Student: The target is a mismatch-specific DNA glycosylase from Bacillota: MTSELIIPNLLSDHLKILFVGINPGLRSAAVGHHFAGYSNRFWRLLADCGLTEHRLTAAQDSCLLNYDFGITNIVARASANAAELSRAEFEAGAEAFLALIQQHRPRIIAYLGKDSYRYVGKKRNFSWGIQPSSVFAFSLDFVLPNPSGLNRMPYQEQLYWYQQVKFRLDQTNSSPD

The starting design is a 74-residue minibinder: SMVAAMMQDLDPLANFLQDPETRADFLRLAAELRRAVAAGTASDDSAVFQRLKNFVDRALRQQKRDQLRRERRQ

This is the structural model for those sequences.
């Protein structure tokens, strides 16, 4: 029996937002659910910024598909710290990720941390939030703070950036019904 | 709370841990947490929760190291 779980990507062909992590933590891999680390802020940030109606648990991660939100990681291999990943692992993961994006064509891609975007976008200078140009013309790229408990950014600052995704999403959904 | 999240993870973690002695130790600590939750004495700061959390963190790191060591020998 292998001890390594591959956490299923949460994908569809009509995603409003695809969240992109770097790689799974050890607890997430052990329980088979995204962002399951006890100090991880992802699920709280989604609820507090208004992207989800309620605070979901990691065990409920597949419920994001009901919002047309998805989750994937650049690298599928779990580790205690993303710093353990080699450049080669990142480059291979980025190649596979770009193929996934070309296939599923999400409207918004929210990269969780600057490292994930630096490798995928092959960019060195960029800011948090919406990007002036996207890797694919059919999507809007956002760079958001990594929700990992290892990130020392204050919660309110993280929340501000997650709110920018919510604000942009609401602008696209403000059509009369 | 972290305690509530851990309570949801007890069965998945037990199934994931490969070493029988590690799993037995985990189950013993998990039973202590279940009793503390039932008694209303478990909190994120409680010793029973912190012992289990720290045990799981160490066990997962050790199991990953052992997996990598086996893969290198092959």
């Amino acid at each position: 029996m292998t001890s390594e779980l591959i956490i299923p990507n949460l994908l569809s062909d009509h995603l409003k937002i695809l969240f992109v992590g770097i790689n799974p933590g050890l607890r997430s891999a052990a329980v088979g659910h995204h962002f399951a680390g006890y100090s991880n802020r992802f699920w709280r940030l989604l609820a507090d910024c208004g992207l989800t109606e309620h605070r979901l648990t990691a065990a409920q991660d597949s419920c994001l598909l009901n919002y047309d939100f998805g989750i994937t990681n650049i690298v599928a291999r779990a580790s205690a710290n993303a710093a353990e990943l080699s450049r080669a692992e990142f480059e291979a993961g980025a190649e596979a990720f770009l193929a996934l994006i070309q296939q599923h064509r999400p409207r918004i891609i929210a990269y969780l941390g600057k490292d994930s975007y630096r490798y995928v976008g092959k960019k060195r200078n960029f800011s948090w939030g919406i990007q002036p140009s996207s890797v694919f013309a059919f999507s809007l790229d956002f760079v958001l703070p990594n929700p990992s408990g290892l990130n020392r950014m204050p919660y309110q600052e993280q929340l501000y950036w997650y709110q920018q995704v919510k604000f942009r999403l609401d602008q696209t959904n403000s059509s009369p019904d | 709370s972290m305690v509530a999240a851990m309570m949801q993870d007890l069965d998945p973690l037990a199934n994931f841990l490969q070493d029988p002695e590690t799993r037995a130790d985990f189950l013993r600590l998990a039973a202590e947490l279940r009793r503390a939750v039932a008694a209303g004495t478990a909190s994120d700061d409680s010793a029973v929760f912190q012992r289990l959390k720290n045990f799981v963190d160490r066990a997962l790191r050790q199991q990953k190291r052992d997996q990598l060591r086996r893969e290198r020998r092959q």

How does it sit?

Tutor: Its first and third helices do most of the touching. On the first, M2, A5, M6 and D9 gather around target Y38, while P12 and L13 rest on target V31, and F16 on target S3, L5 and A30. On the third, L60 lies against target L26, R27 and A30, and D57 and K64 form salt bridges with target R27 and E4, respectively. All structures and binding effects here are computed, not measured.

Student: Does the mutant with D9E, P12V and F16L hold on as well as the start?

Tutor: No, it is predicted to hold far less well, with no reliable pose. The swaps disturb three first-helix contacts at once, including D9's hydrogen bond to target Y38, so none can be singled out.

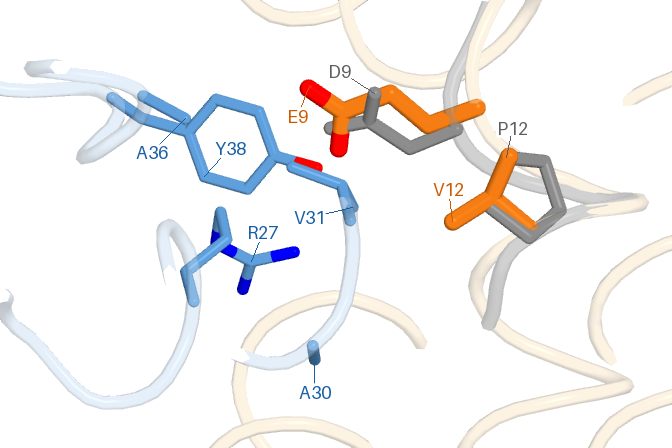
D9E and P12V overlaid on the earlier pose near target V31 and Y38, with old side chains gray, new ones orange and target residues blue. Each close-up shows one of several predicted models, with close polar atoms joined by dashes; the text counts only contacts that most of the models share.

Student: Would binding be better or worse after K53V and L60I?

Tutor: Worse, apparently, and the model cannot place it confidently. K53 only grazes target R27, whereas L60 is well packed. Isoleucine branches nearer the backbone and may fit that patch poorly.

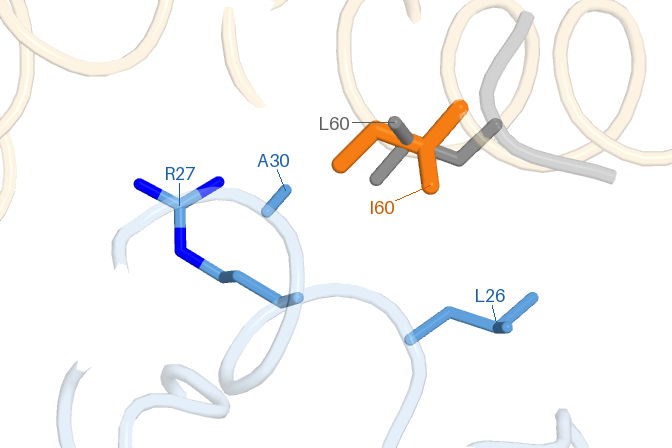
L60I beside target L26, R27 and A30.

Student: Do F16P, R61L and Q67N strengthen binding?

Tutor: No, predicted binding is much weaker, with no trustworthy pose. Proline removes F16's ring and may disrupt the helix, while Q67's hydrogen bond to target S3 is at risk. R61 has little contact to lose.

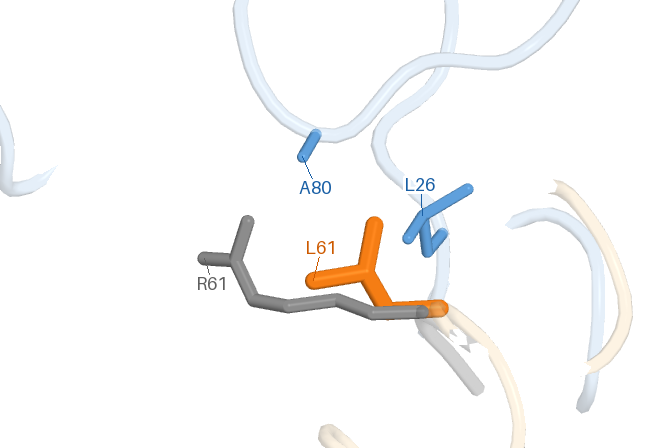
R61L overlaid on the earlier pose, near target L26 and A80.

Student: Are L13I and K64A a gain or a loss?

Tutor: A large predicted gain, and this mutant becomes the baseline. A64 gives up the salt bridge but removes a positive charge near target R77. Both new side chains touch only lightly, yet F16 now reaches target A29 and L68 meets target R77. Perhaps the helices settle better, though neither swap is isolated.

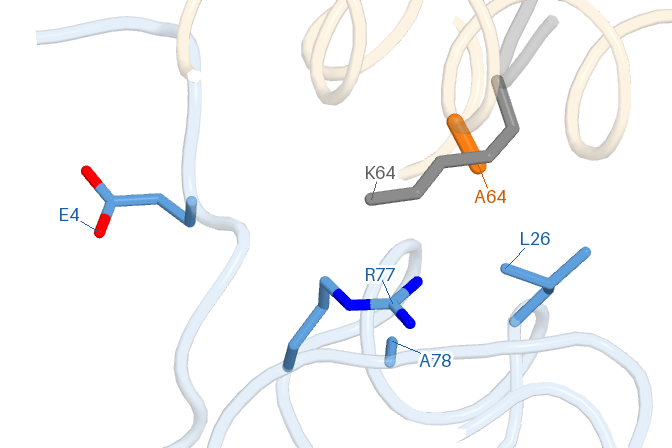
K64A among target E4, L26 and R77.

Student: How do you rate D9T with L60T?

Tutor: Very harmful, most likely; no dependable pose emerges. In the baseline, D9 forms a salt bridge with target R27, and L60 covers target L26 and A30. Threonine offers neither the charge nor the hydrophobic reach.

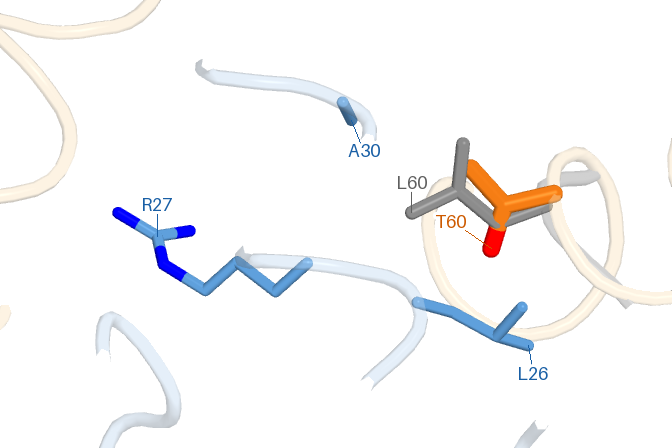
L60T overlaid on the earlier pose, by target L26, R27 and A30.

Student: Could M2E and I13L give a tighter hold?

Tutor: No, a far looser one is expected. E2 still lies on target Y38 and L13 packs against target V31, while F16 loses target A29. Those modest shifts hardly explain the drop.

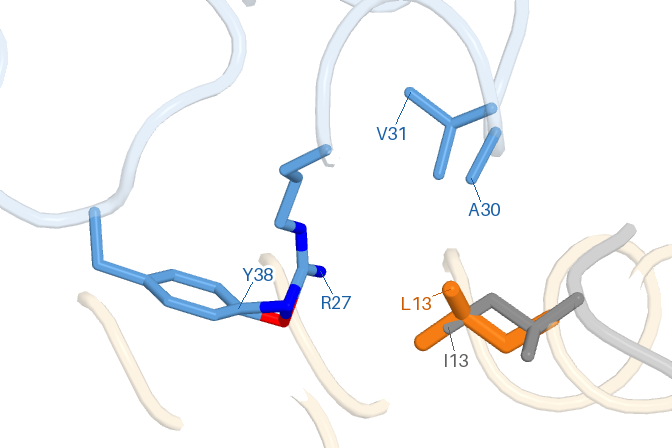
I13L near target R27, A30 and V31.

Student: Does the F16M and A64M mutant hold on as well?

Tutor: No, far less well in the model, which finds no convincing pose. A flexible chain replaces the ring on target L5, A29 and A30, and bulk returns at position 64 beside target L26. Either could spoil the fit.

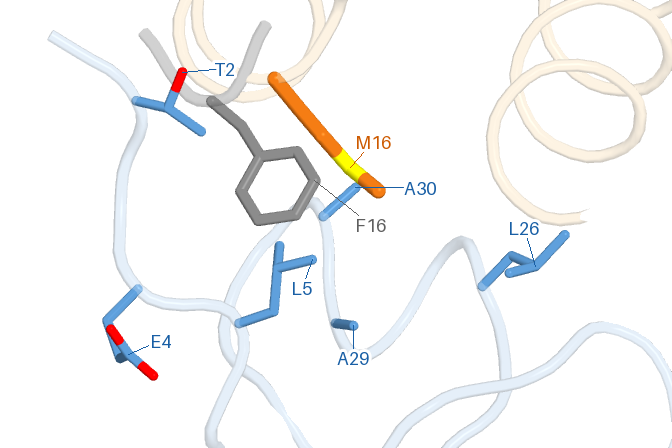
F16M near target L5, A29 and A30.

Student: Better or worse after M2K and R61K?

Tutor: Neither; predicted binding is similar, and the baseline stays. K2 keeps the contact with target Y38, and K61 those with target L26 and A80. Lysine's long hydrocarbon stem can plausibly stand in at both.

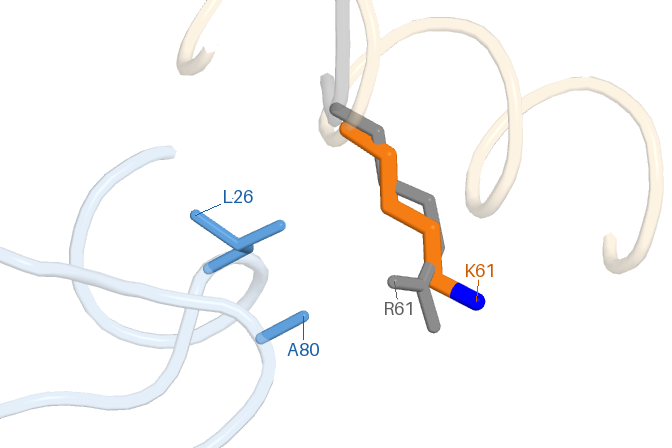
R61K beside target L26 and A80.

Student: Do A5Q, Q18R and K53N strengthen binding?

Tutor: Yes, greatly, by prediction, so these swaps join the baseline. Q5 stays on target Y38, and R18 makes no lasting contact. Position 53 trades packing on target Y38 for a hydrogen bond to target R27, which also gains V56 packing and a D57 salt bridge. D9 now packs on target Y38. Replacing a positive lysine near that arginine may help, but the credit is shared.

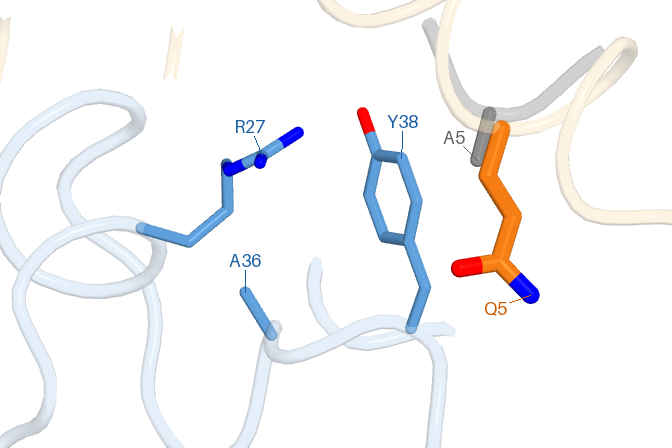
A5Q near target R27, A36 and Y38.

Student: Gain or loss for R18W, N53T and V56I?

Tutor: Seemingly a heavy loss. T53 lacks the hydrogen bond to target R27, I56 only brushes that residue, and D9 stops packing on target Y38. W18 finds no steady partner, so the loosening around the arginine is the likelier cause.

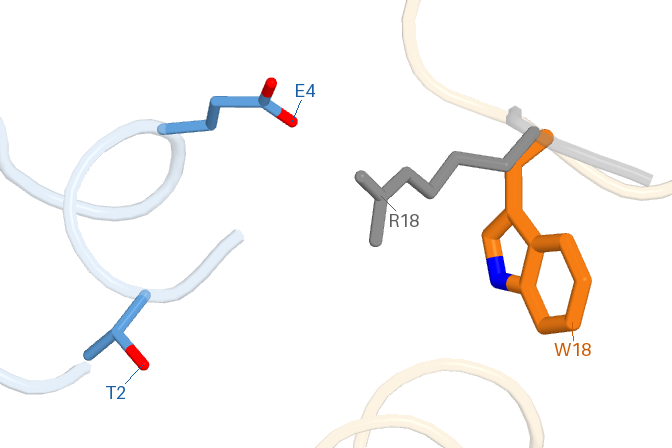
R18W with target T2 and E4.

Student: Your rating of I13L, N53H and Q63N?

Tutor: Harmful, most likely. H53 keeps the hydrogen bond to target R27 and adds packing on target Y38, L13 rests on target V31, and position 63 stays uninvolved. F16 loses target A29, but the contacts give no clear explanation.

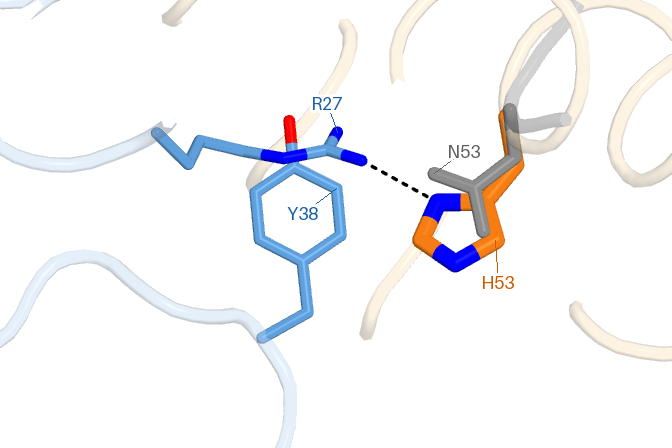
N53H beside target R27 and Y38.

Student: Could F16L, N53M and R61F tighten the hold?

Tutor: No, the modelled hold is far looser, and the pose changes. F61 spreads over target L5, L26, A29 and A78, but L16 loses steady contact and M53 cannot keep the hydrogen bond to target R27. The new hydrophobic packing apparently fails to compensate.

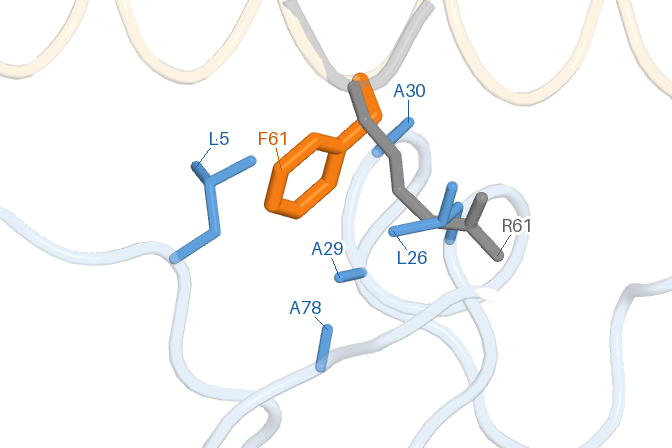
R61F near target L5, L26, A29 and A78, with the old binder overlaid on the new pose.

Student: Does the P12M and F16Q mutant hold on as well?

Tutor: No, it is predicted to hold far less well. M12 still rests on target V31. Q16 hydrogen-bonds to the backbone of target S3 and touches target L5 and A30, but leaves target A29. A polar amide may be a poor cover for this nonpolar patch.

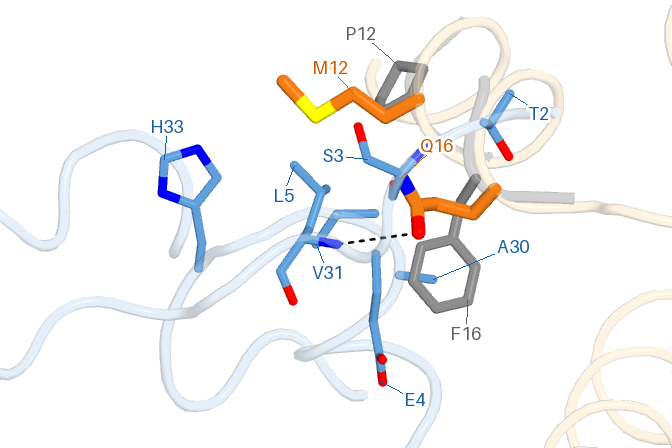
F16Q and P12M near target S3, L5, A30 and V31.

Student: Better or worse after I13L and R18Q?

Tutor: Neither; it should be similar, so the baseline stands. L13 packs on target V31, Q18 grazes target M1, and F16 again loses target A29. This suggests that I13L and that lost contact do not by themselves explain the earlier drops.

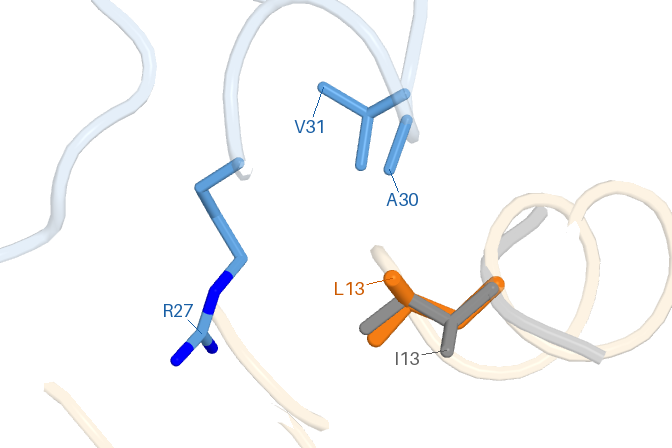
I13L beside target R27, A30 and V31.

Student: Do F16L and Q63M strengthen binding?

Tutor: No, computed binding weakens. L16 keeps target A30 but exchanges target A29 for E4, which M63 also touches. Packing lapses between D9 and target Y38, and between A64 and target L26, hinting at a less snug fit.

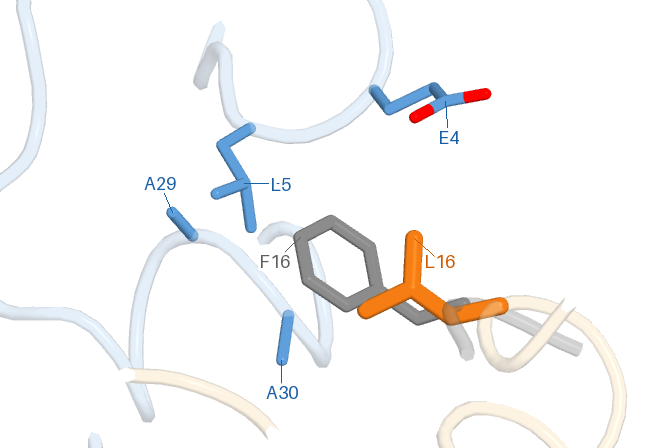
F16L near target E4, A29 and A30.

Student: Gain or loss for Q5I, F16Y and Q67T?

Tutor: Seemingly a loss. I5 stays on target Y38, and Y16 keeps the ring's contacts while adding target L5. However, T67 no longer reaches target L5, and D9's packing on target Y38 goes, so tyrosine need not be at fault.

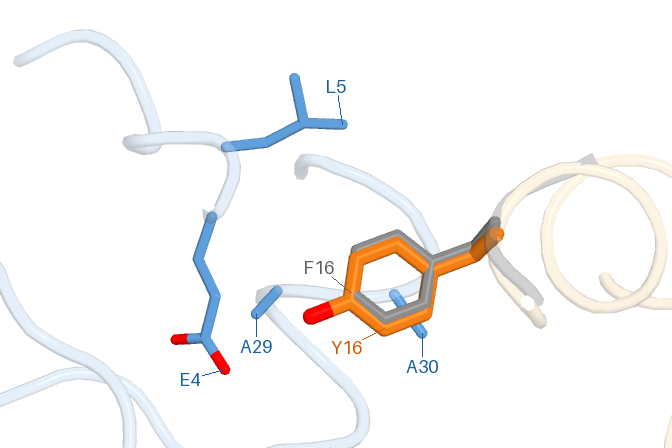
F16Y near target L5, A29 and A30.

Student: Which design comes out best overall?

Tutor: The one carrying A5Q, L13I, Q18R, K53N and K64A, with a confident interface and far better predicted binding than the start: SMVAQMMQDLDPIANFLRDPETRADFLRLAAELRRAVAAGTASDDSAVFQRLNNFVDRALRQQARDQLRRERRQ

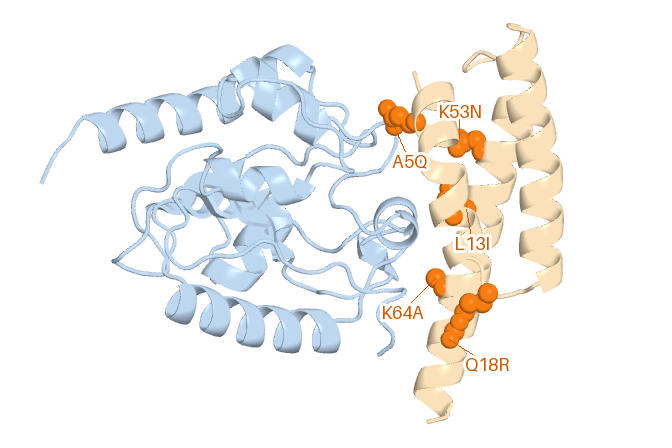
The final complex, with the target pale blue, the binder pale orange and side chains changed from the start as orange spheres.

Student: So what does this target want from a binder?

Tutor: The predictions favor hydrophobic cover for target L26, A29, A30 and V31, supplied by the binder's L60, F16 and P12. Around target R27 they favor a small hydrogen-bonding N53, a compact V56 and an acidic D57. Target Y38 suits a cradle of M2, Q5 and M6, with D9 hydrogen-bonding to it. A small A64 goes with L68 reaching target R77, while Q67 has the length to meet target L5.

Lysine appears tolerated at binder positions 2 and 61, as does leucine at 13. The predictions discourage replacing F16, D9, L60 or N53, and possibly putting an acid at position 2 or bulk at 64. Since the swaps always come in groups, each of these preferences is an inference.